Antibody Fv design against a bacterial bis(5'-nucleosyl)-tetraphosphatase

The binder covers a helix face, neighboring loops and a strand edge on the asymmetrical bis(5'-nucleosyl)-tetraphosphatase of a candidate phyla bacterium, a surface that mixes acidic, basic and aromatic side chains. All structures and binding outcomes here are computed, not measured.

Target sequence: MQYSYGIIPFLKEKSGYNVLLVQHIGGHWSFPKGRMEPQETPLQTAKREVFEETGLTDITVFPNVYFDHYYSFFDREGGLINKRVGFFVGEVYDDTVVLQKAELRNFCWKSVENALRLLTFESDKNILQKAYVHFVKH

Starting Fv: VH: EVQLVESGGGLVQPGGSLRLSCAASEFTISSYRMSWVRQAPGKGLEWVSVIYRNGRARYADSVKGRFTISRDSSKNTLYLQMNSLRAEDTAVYYCARVLRYSGFGYWGQGTLVTVSS VL: DIQMTQPPSPLFASVGDRVTITCRASQSINNAVAWYQQKPGKAPKLLIYKASNLQSGVPSRFSGSGSETEFTLTISSLQPDDFATYYCQQFFDRPLTFGQGTKVEIK

Backbone model:
Amino acid sequence: MQYSYGIIPFLKEKSGYNVLLVQHIGGHWSFPKGRMEPQETPLQTAKREVFEETGLTDITVFPNVYFDHYYSFFDREGGLINKRVGFFVGEVYDDTVVLQKAELRNFCWKSVENALRLLTFESDKNILQKAYVHFVKH
Amino acid sequence: EVQLVESGGGLVQPGGSLRLSCAASEFTISSYRMSWVRQAPGKGLEWVSVIYRNGRARYADSVKGRFTISRDSSKNTLYLQMNSLRAEDTAVYYCARVLRYSGFGYWGQGTLVTVSS
Amino acid sequence: DIQMTQPPSPLFASVGDRVTITCRASQSINNAVAWYQQKPGKAPKLLIYKASNLQSGVPSRFSGSGSETEFTLTISSLQPDDFATYYCQQFFDRPLTFGQGTKVEIK
Repeated sequence: MQYSYGIIPFLKEKSGYNVLLVQHIGGHWSFPKGRMEPQETPLQTAKREVFEETGLTDITVFPNVYFDHYYSFFDREGGLINKRVGFFVGEVYDDTVVLQKAELRNFCWKSVENALRLLTFESDKNILQKAYVHFVKH
Repeated sequence: EVQLVESGGGLVQPGGSLRLSCAASEFTISSYRMSWVRQAPGKGLEWVSVIYRNGRARYADSVKGRFTISRDSSKNTLYLQMNSLRAEDTAVYYCARVLRYSGFGYWGQGTLVTVSS
Repeated sequence: DIQMTQPPSPLFASVGDRVTITCRASQSINNAVAWYQQKPGKAPKLLIYKASNLQSGVPSRFSGSGSETEFTLTISSLQPDDFATYYCQQFFDRPLTFGQGTKVEIK
């Protein structure tokens, strides 16, 4: 079982909320995330990976609120990989992004409605909808 | 050149209030994150508060509920309203312009607040 | 909270010395570190941001290095103007925190 953690980063604007999406080298759109390292908590992983991928710091993460999904795939040697991906919900205060070019090709800030159209995977769309409900209650 | 000039410090009794001002020149204060940082006599630096470009504010736990950061765009001025002052609030208070990834790029010269009976 | 630890003060040095000041973070913060110089009665002055980037107007004898948890400020050849207190600061997460400072004094 591989574990990856990220943060769904919301930015409050005058007219509503925007969320950060990143585009991976392979072309798909999702949230910033990455693999857990030894001796890290899920939250430590999420903050580290979001910083490494996007340069975002100073993130207010909602305690005890996160969403996950599971999937499986085969690696290059034909081995079965089971993966758990978890996302925390966070508020950010600056929209400046510096991409990690080794893994990401693009980024954008979108309204929730437009982000739902752009996200590649249905699981990420479902997670965004749930995250938005929790975010707006704060 | 970018300048930040603090004022409003002074001697105040415990439980009292004081409002610090920080006048900015050569840049628009609402276009940057702005912060207050303090330094007790003979001690190190302590972050106090930040106001973000969108007007949201955040505070160190030691001052939360007692201090309020704000700004006035028409006067290009940052404020720190300090209420329920305590002896441990005695410090030089600096205003600073925050750089995105490097902390505090520009500082005022500071204003001394002394909280004593 | 992320703690930033600097070596005990003071650090004694002579003009012309290569001076190295270290700073350790209590958790990995990538390169989210800034360094400041402060002289008595003056505001701090930003020297280095993002661990290794020299702020505009800072002499090239100052440099920074490190990542993750270990960071270093180096003065390649100490000048009389460099006797001061030096602070590291993390800007990875709130609350923003500083090291306790390292005072560089004349030997």

Numbering runs sequentially along each chain, not by an antibody scheme. Binder residues are marked heavy or light, and unmarked residues are the target's. Each round mutates the current lead, initially the starting Fv.

Round 1 is heavy Y52P, with an estimated affinity below the current lead's. This CDR-H2 tyrosine hydrogen-bonds to D58 and rests against D58 and Y93. Proline keeps only the Y93 contact, and the salt bridge from heavy R33 to D94 also goes. Losing the hydroxyl and ring probably loosens this patch, and the mutation is dropped.

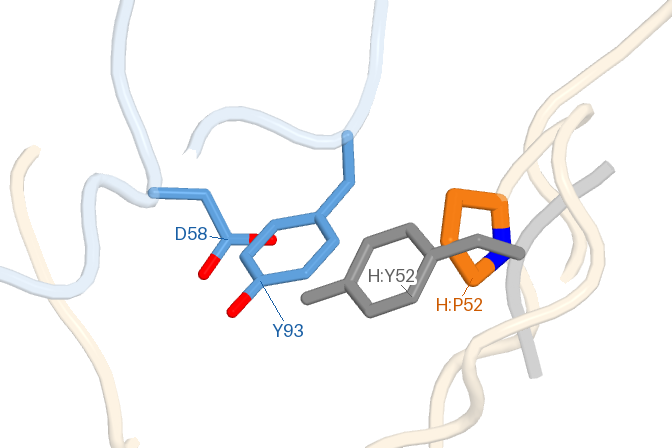
Heavy Y52P beside target D58 and Y93, with the old side chain gray, the new one orange and target residues blue. In every panel, a dashed line is a polar contact in that particular model; a bond that most other predictions lack is treated as absent in the text.

Round 2 brings light N30Y, and predicted binding stays about level. In CDR-L1, asparagine touches F51 on the target helix, while tyrosine also reaches E52. The wider contact brings no clear benefit here, so the lead is unchanged.

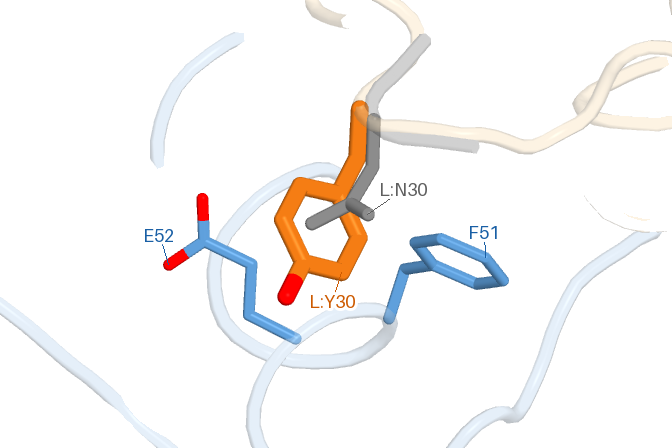
Light N30Y with target F51 and E52.

With heavy Y52K in round 3, the complex is expected to form far less readily. No reliable bound structure emerges to compare with tyrosine's hold on D58 and Y93. A positive charge near D58 seems a poor substitute for the ring, and tyrosine stays.

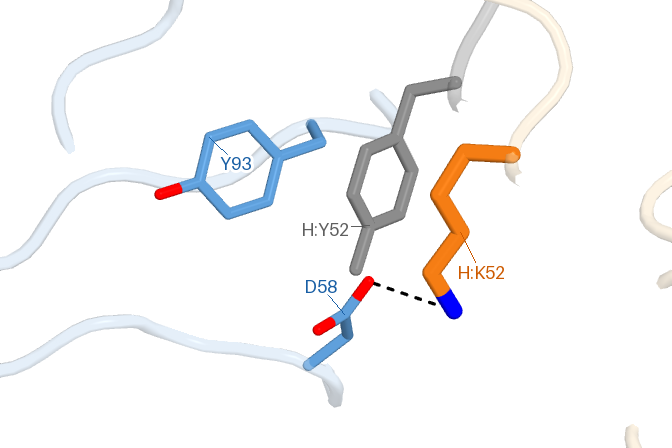
Heavy Y52K with target D58 and Y93.

Round 4, heavy Y52L, has an estimated affinity far below the lead's and is discarded. Again the binder cannot be placed with confidence. Leucine cannot hydrogen-bond to D58, which suggests that hydrophobic bulk alone is not enough.

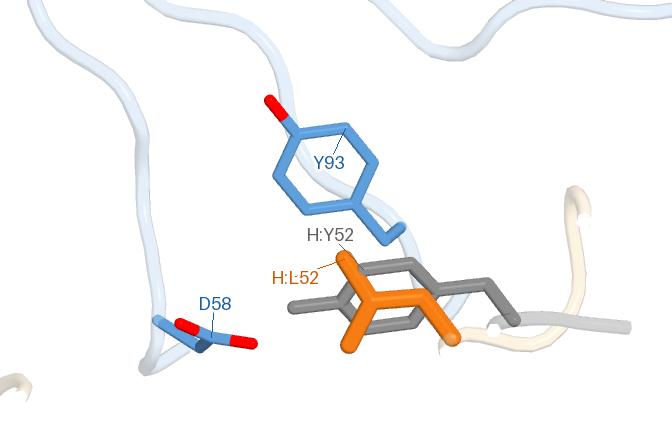
Heavy Y52L with target D58 and Y93.

Round 5 introduces light R94M, and predicted binding improves. The CDR-L3 arginine pairs with D58 and hydrogen-bonds to T60, whereas methionine simply lies against D58. Heavy R58 now forms a salt bridge to D58, and heavy R33 and heavy Y52 settle against D94, though some contacts lapse, including the bridge from heavy R53 to D94. Two arginines may have been competing for one carboxylate. This variant becomes the lead.

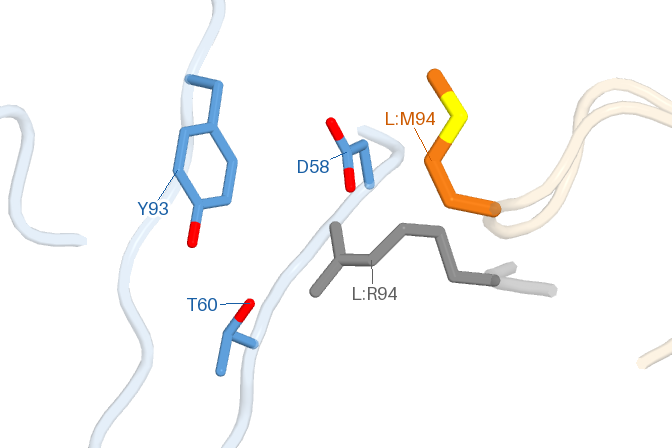
Light R94M with target D58, T60 and Y93.

Round 6 applies light N30Y to this lead, and the complex is expected to form more readily. Asparagine here touches F51 and hydrogen-bonds to E52. Tyrosine trades that bond for a broad contact across R48, F51 and E52, plausibly covering the helix better. It is kept, and the contrast with round 2 suggests that a mutation's value depends on the rest of the binder.

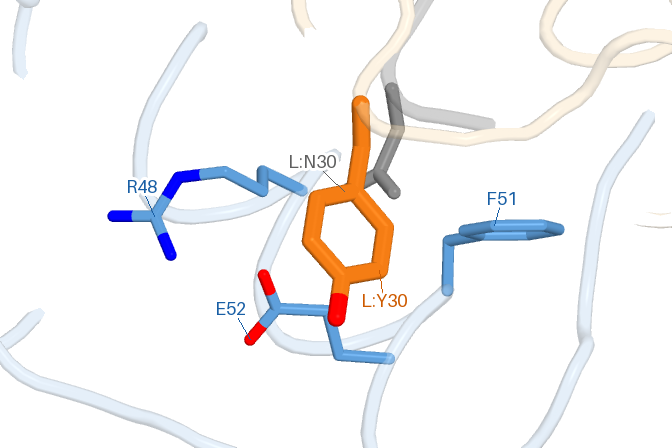
Light N30Y with target R48, F51 and E52.

In round 7, light Y30H lowers the estimated affinity. Histidine touches the same three helix residues and even adds a hydrogen bond to E52, so the contacts alone do not explain the drop. The larger ring may matter more than a polar bond, and tyrosine remains.

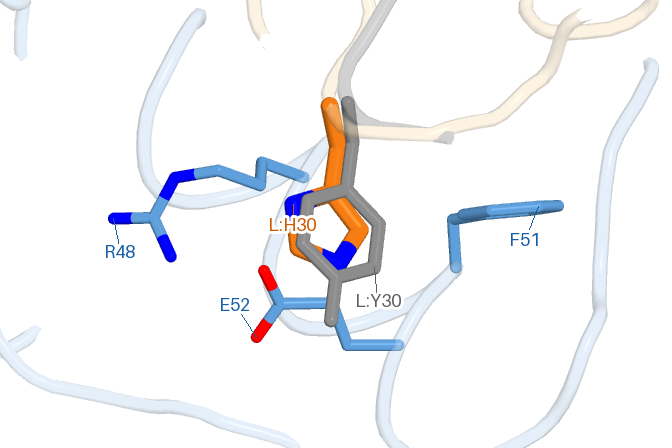
Light Y30H with target R48, F51 and E52.

Round 8 combines heavy R53Y and heavy R58N, and predicted binding deteriorates sharply. In the lead, these CDR-H2 arginines form salt bridges to D95 and D58 respectively, and heavy R58 also leans on Y93. The variant yields no trustworthy complex. Removing two positive charges from an acidic surface is a likely cause, though their shares cannot be separated. Neither mutation is kept.

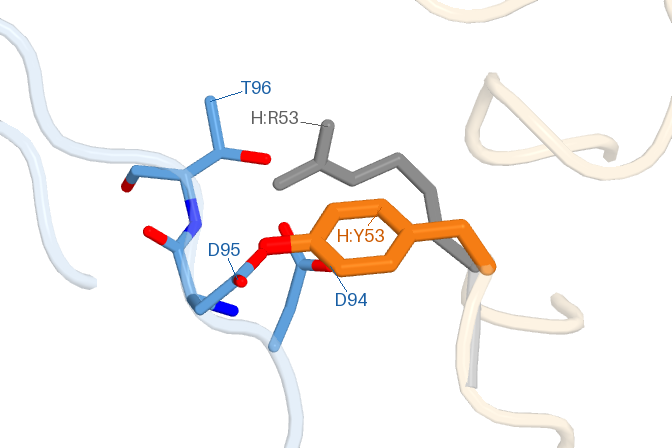
Heavy R53Y near target D94, D95 and T96, with the variant laid onto the earlier design's pose.

With heavy Y52N in round 9, the complex is expected to form less readily. Asparagine still touches Y93 and D94, but it hydrogen-bonds to the Y93 backbone instead of D58. It is probably too short to do tyrosine's job, and the lead stands.

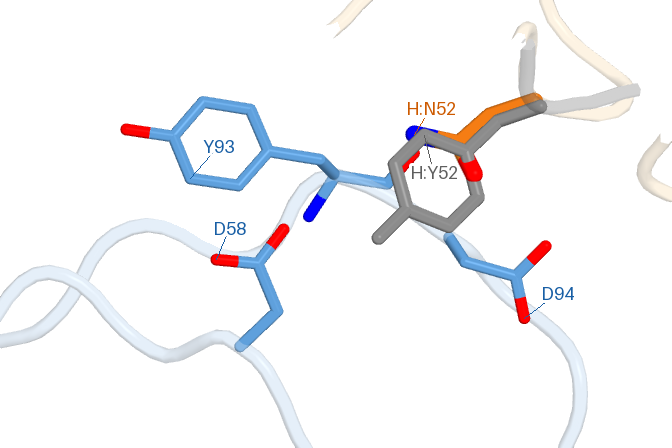
Heavy Y52N with target D58, Y93 and D94.

Round 10, heavy R100E, raises the estimated affinity and becomes the lead. At this CDR-H3 position, glutamate keeps arginine's contact with V98 but loses its hydrogen bond to the V97 backbone. Heavy R33 and heavy R53 both gain contact with T96. Glutamate finds no charged partner on the target, so the benefit may come indirectly, through these neighbors.

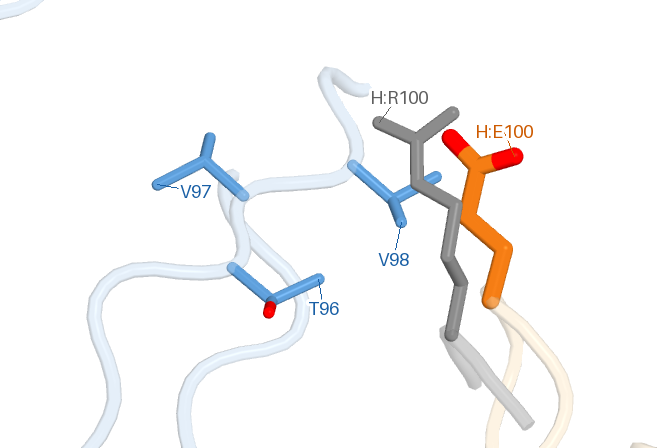
Heavy R100E with target T96, V97 and V98.

Round 11 tests heavy Y52A, and predicted binding weakens. Alanine touches only D94, giving up D58 and Y93. Light F92 gains a backbone bond to D58, but both new T96 contacts vanish, as does the bond from heavy N54 to the Y93 backbone. The tyrosine appears to brace its surroundings, and it is retained.

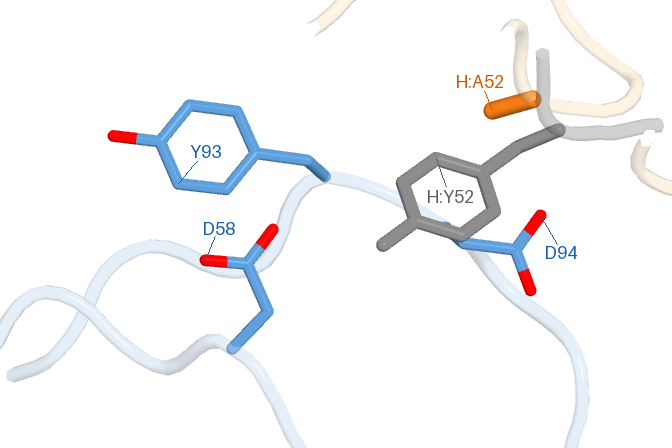
Heavy Y52A with target D58, Y93 and D94.

With heavy Y101F and heavy S102F together in round 12, the complex is expected to form more readily. In CDR-H3, heavy 101 loses its contact with V98, while heavy 102, previously without a steady partner, now rests on T57. Light M94 also reaches T57, and the light F91 backbone hydrogen-bonds to it. Heavy R53 stops pressing against T96, and light Y30 leaves R48. Enclosing T57 may explain the gain, but neither mutation can be credited alone. Both carry forward.

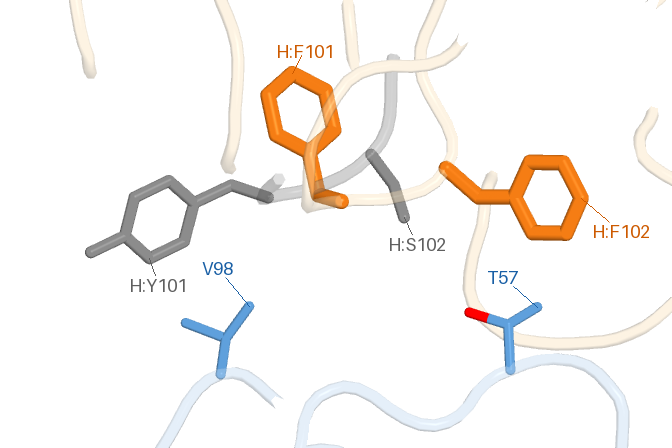
Heavy Y101F and heavy S102F with target T57 and V98.

Round 13, light Q55H, has an estimated affinity close to the lead's. Neither residue at this CDR-L2 position touches the target consistently. Heavy F101 picks up V98 without evident benefit, and the mutation is not adopted.

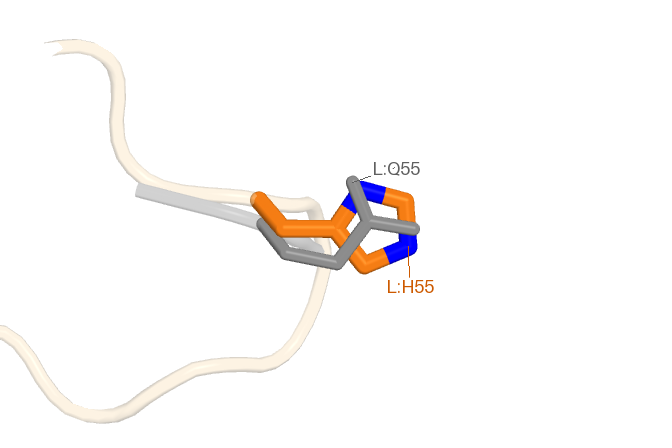
Light Q55H, with no target residue close enough to draw.

Round 14 makes light L96P, and predicted binding is essentially unchanged. The CDR-L3 leucine only grazes T57, and proline has no lasting contact. Heavy F102 loses T57, while framework residue light E68 no longer sits near the similarly charged E37. These effects may cancel, and leucine stays.

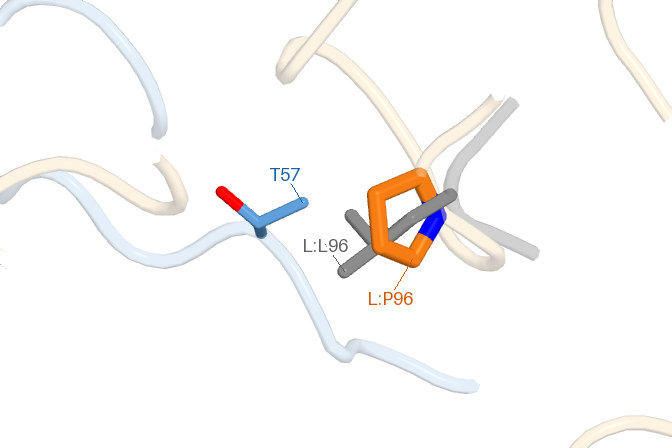
Light L96P with target T57.

With heavy R53H in round 15, the complex is expected to form less readily. Arginine's salt bridge to D95 and hydrogen bond to T96 shrink to a hydrogen bond with D95. Light Y30 regains R48, but light M94 loses T57. Shorter and mostly neutral, histidine probably suits this acidic loop less well, and it is dropped.

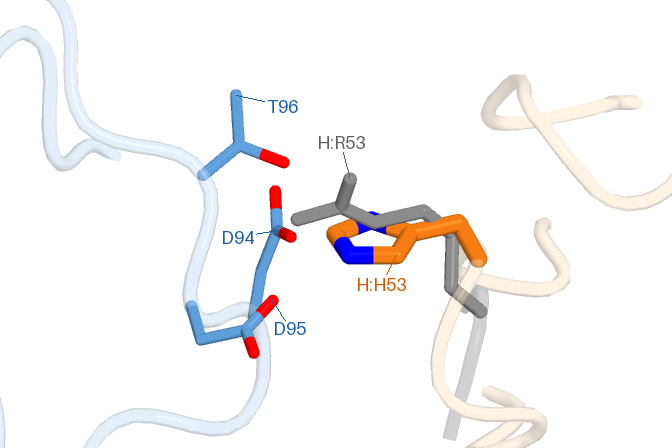
Heavy R53H with target D94, D95 and T96.

Round 16, light F91L, has an estimated affinity below the lead's. The CDR-L3 phenylalanine lies against F51 and bonds to T57 through its backbone, whereas leucine only brushes T57. Light Y30 recovers R48, but contacts from light F92 to R48, light M94 to T57 and heavy Y52 to D58 disappear. The ring seems to help seat the whole loop, so it stays.

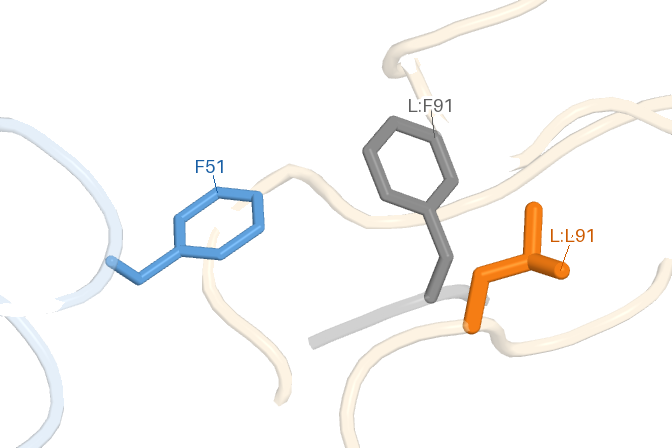
Light F91L with target F51.

Round 17 introduces heavy R53F, and predicted binding declines. Phenylalanine makes only glancing contact with D95 and T96, where arginine forms a salt bridge and a hydrogen bond. As with histidine, the missing charge is the likely cost, and arginine is kept.

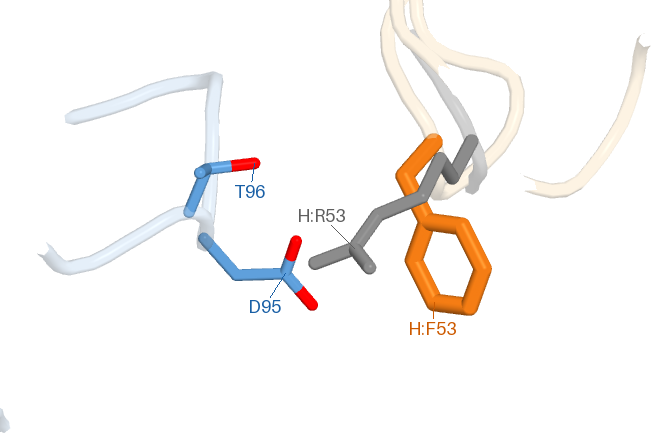
Heavy R53F with target D95 and T96.

The best design overall is the round 12 lead, carrying light N30Y, light R94M, heavy R100E, heavy Y101F and heavy S102F. Its interface is modelled with confidence, and it is predicted to bind far better than the starting Fv.

Final Fv: VH: EVQLVESGGGLVQPGGSLRLSCAASEFTISSYRMSWVRQAPGKGLEWVSVIYRNGRARYADSVKGRFTISRDSSKNTLYLQMNSLRAEDTAVYYCARVLEFFGFGYWGQGTLVTVSS VL: DIQMTQPPSPLFASVGDRVTITCRASQSIYNAVAWYQQKPGKAPKLLIYKASNLQSGVPSRFSGSGSETEFTLTISSLQPDDFATYYCQQFFDMPLTFGQGTKVEIK

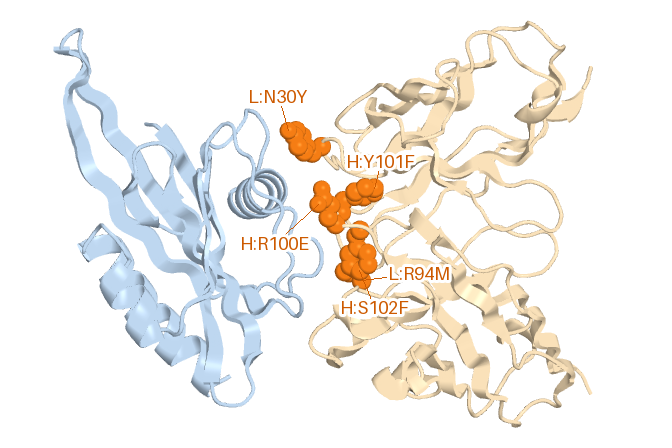
The final complex, with the target pale blue, the binder pale orange and side chains that differ from the start as orange spheres.

On this target, the predictions favor positive charge against the acidic loops, with heavy R33 at D94, heavy R53 at D95 and heavy R58 at D58. They favor tyrosine at heavy 52, whose ring and hydroxyl together span D58, Y93 and D94 and which no tested substitute matches. On the helix they favor large aromatics around F51, namely light Y30, light F91 and the untested light F92, with the untested light D93 pairing with K47. Around T57 they favor nonpolar side chains: methionine at light 94 and phenylalanine at heavy 102, the latter tested only alongside heavy Y101F.

Extra positive charge is not favored everywhere, since heavy 100 fares better as glutamate and light 94 without its arginine. The predictions argue against replacing heavy Y52, removing the charge at heavy 53, or shrinking the rings at light 30 and light 91, and they show little to gain from the mutations tried at light 55 and light 96.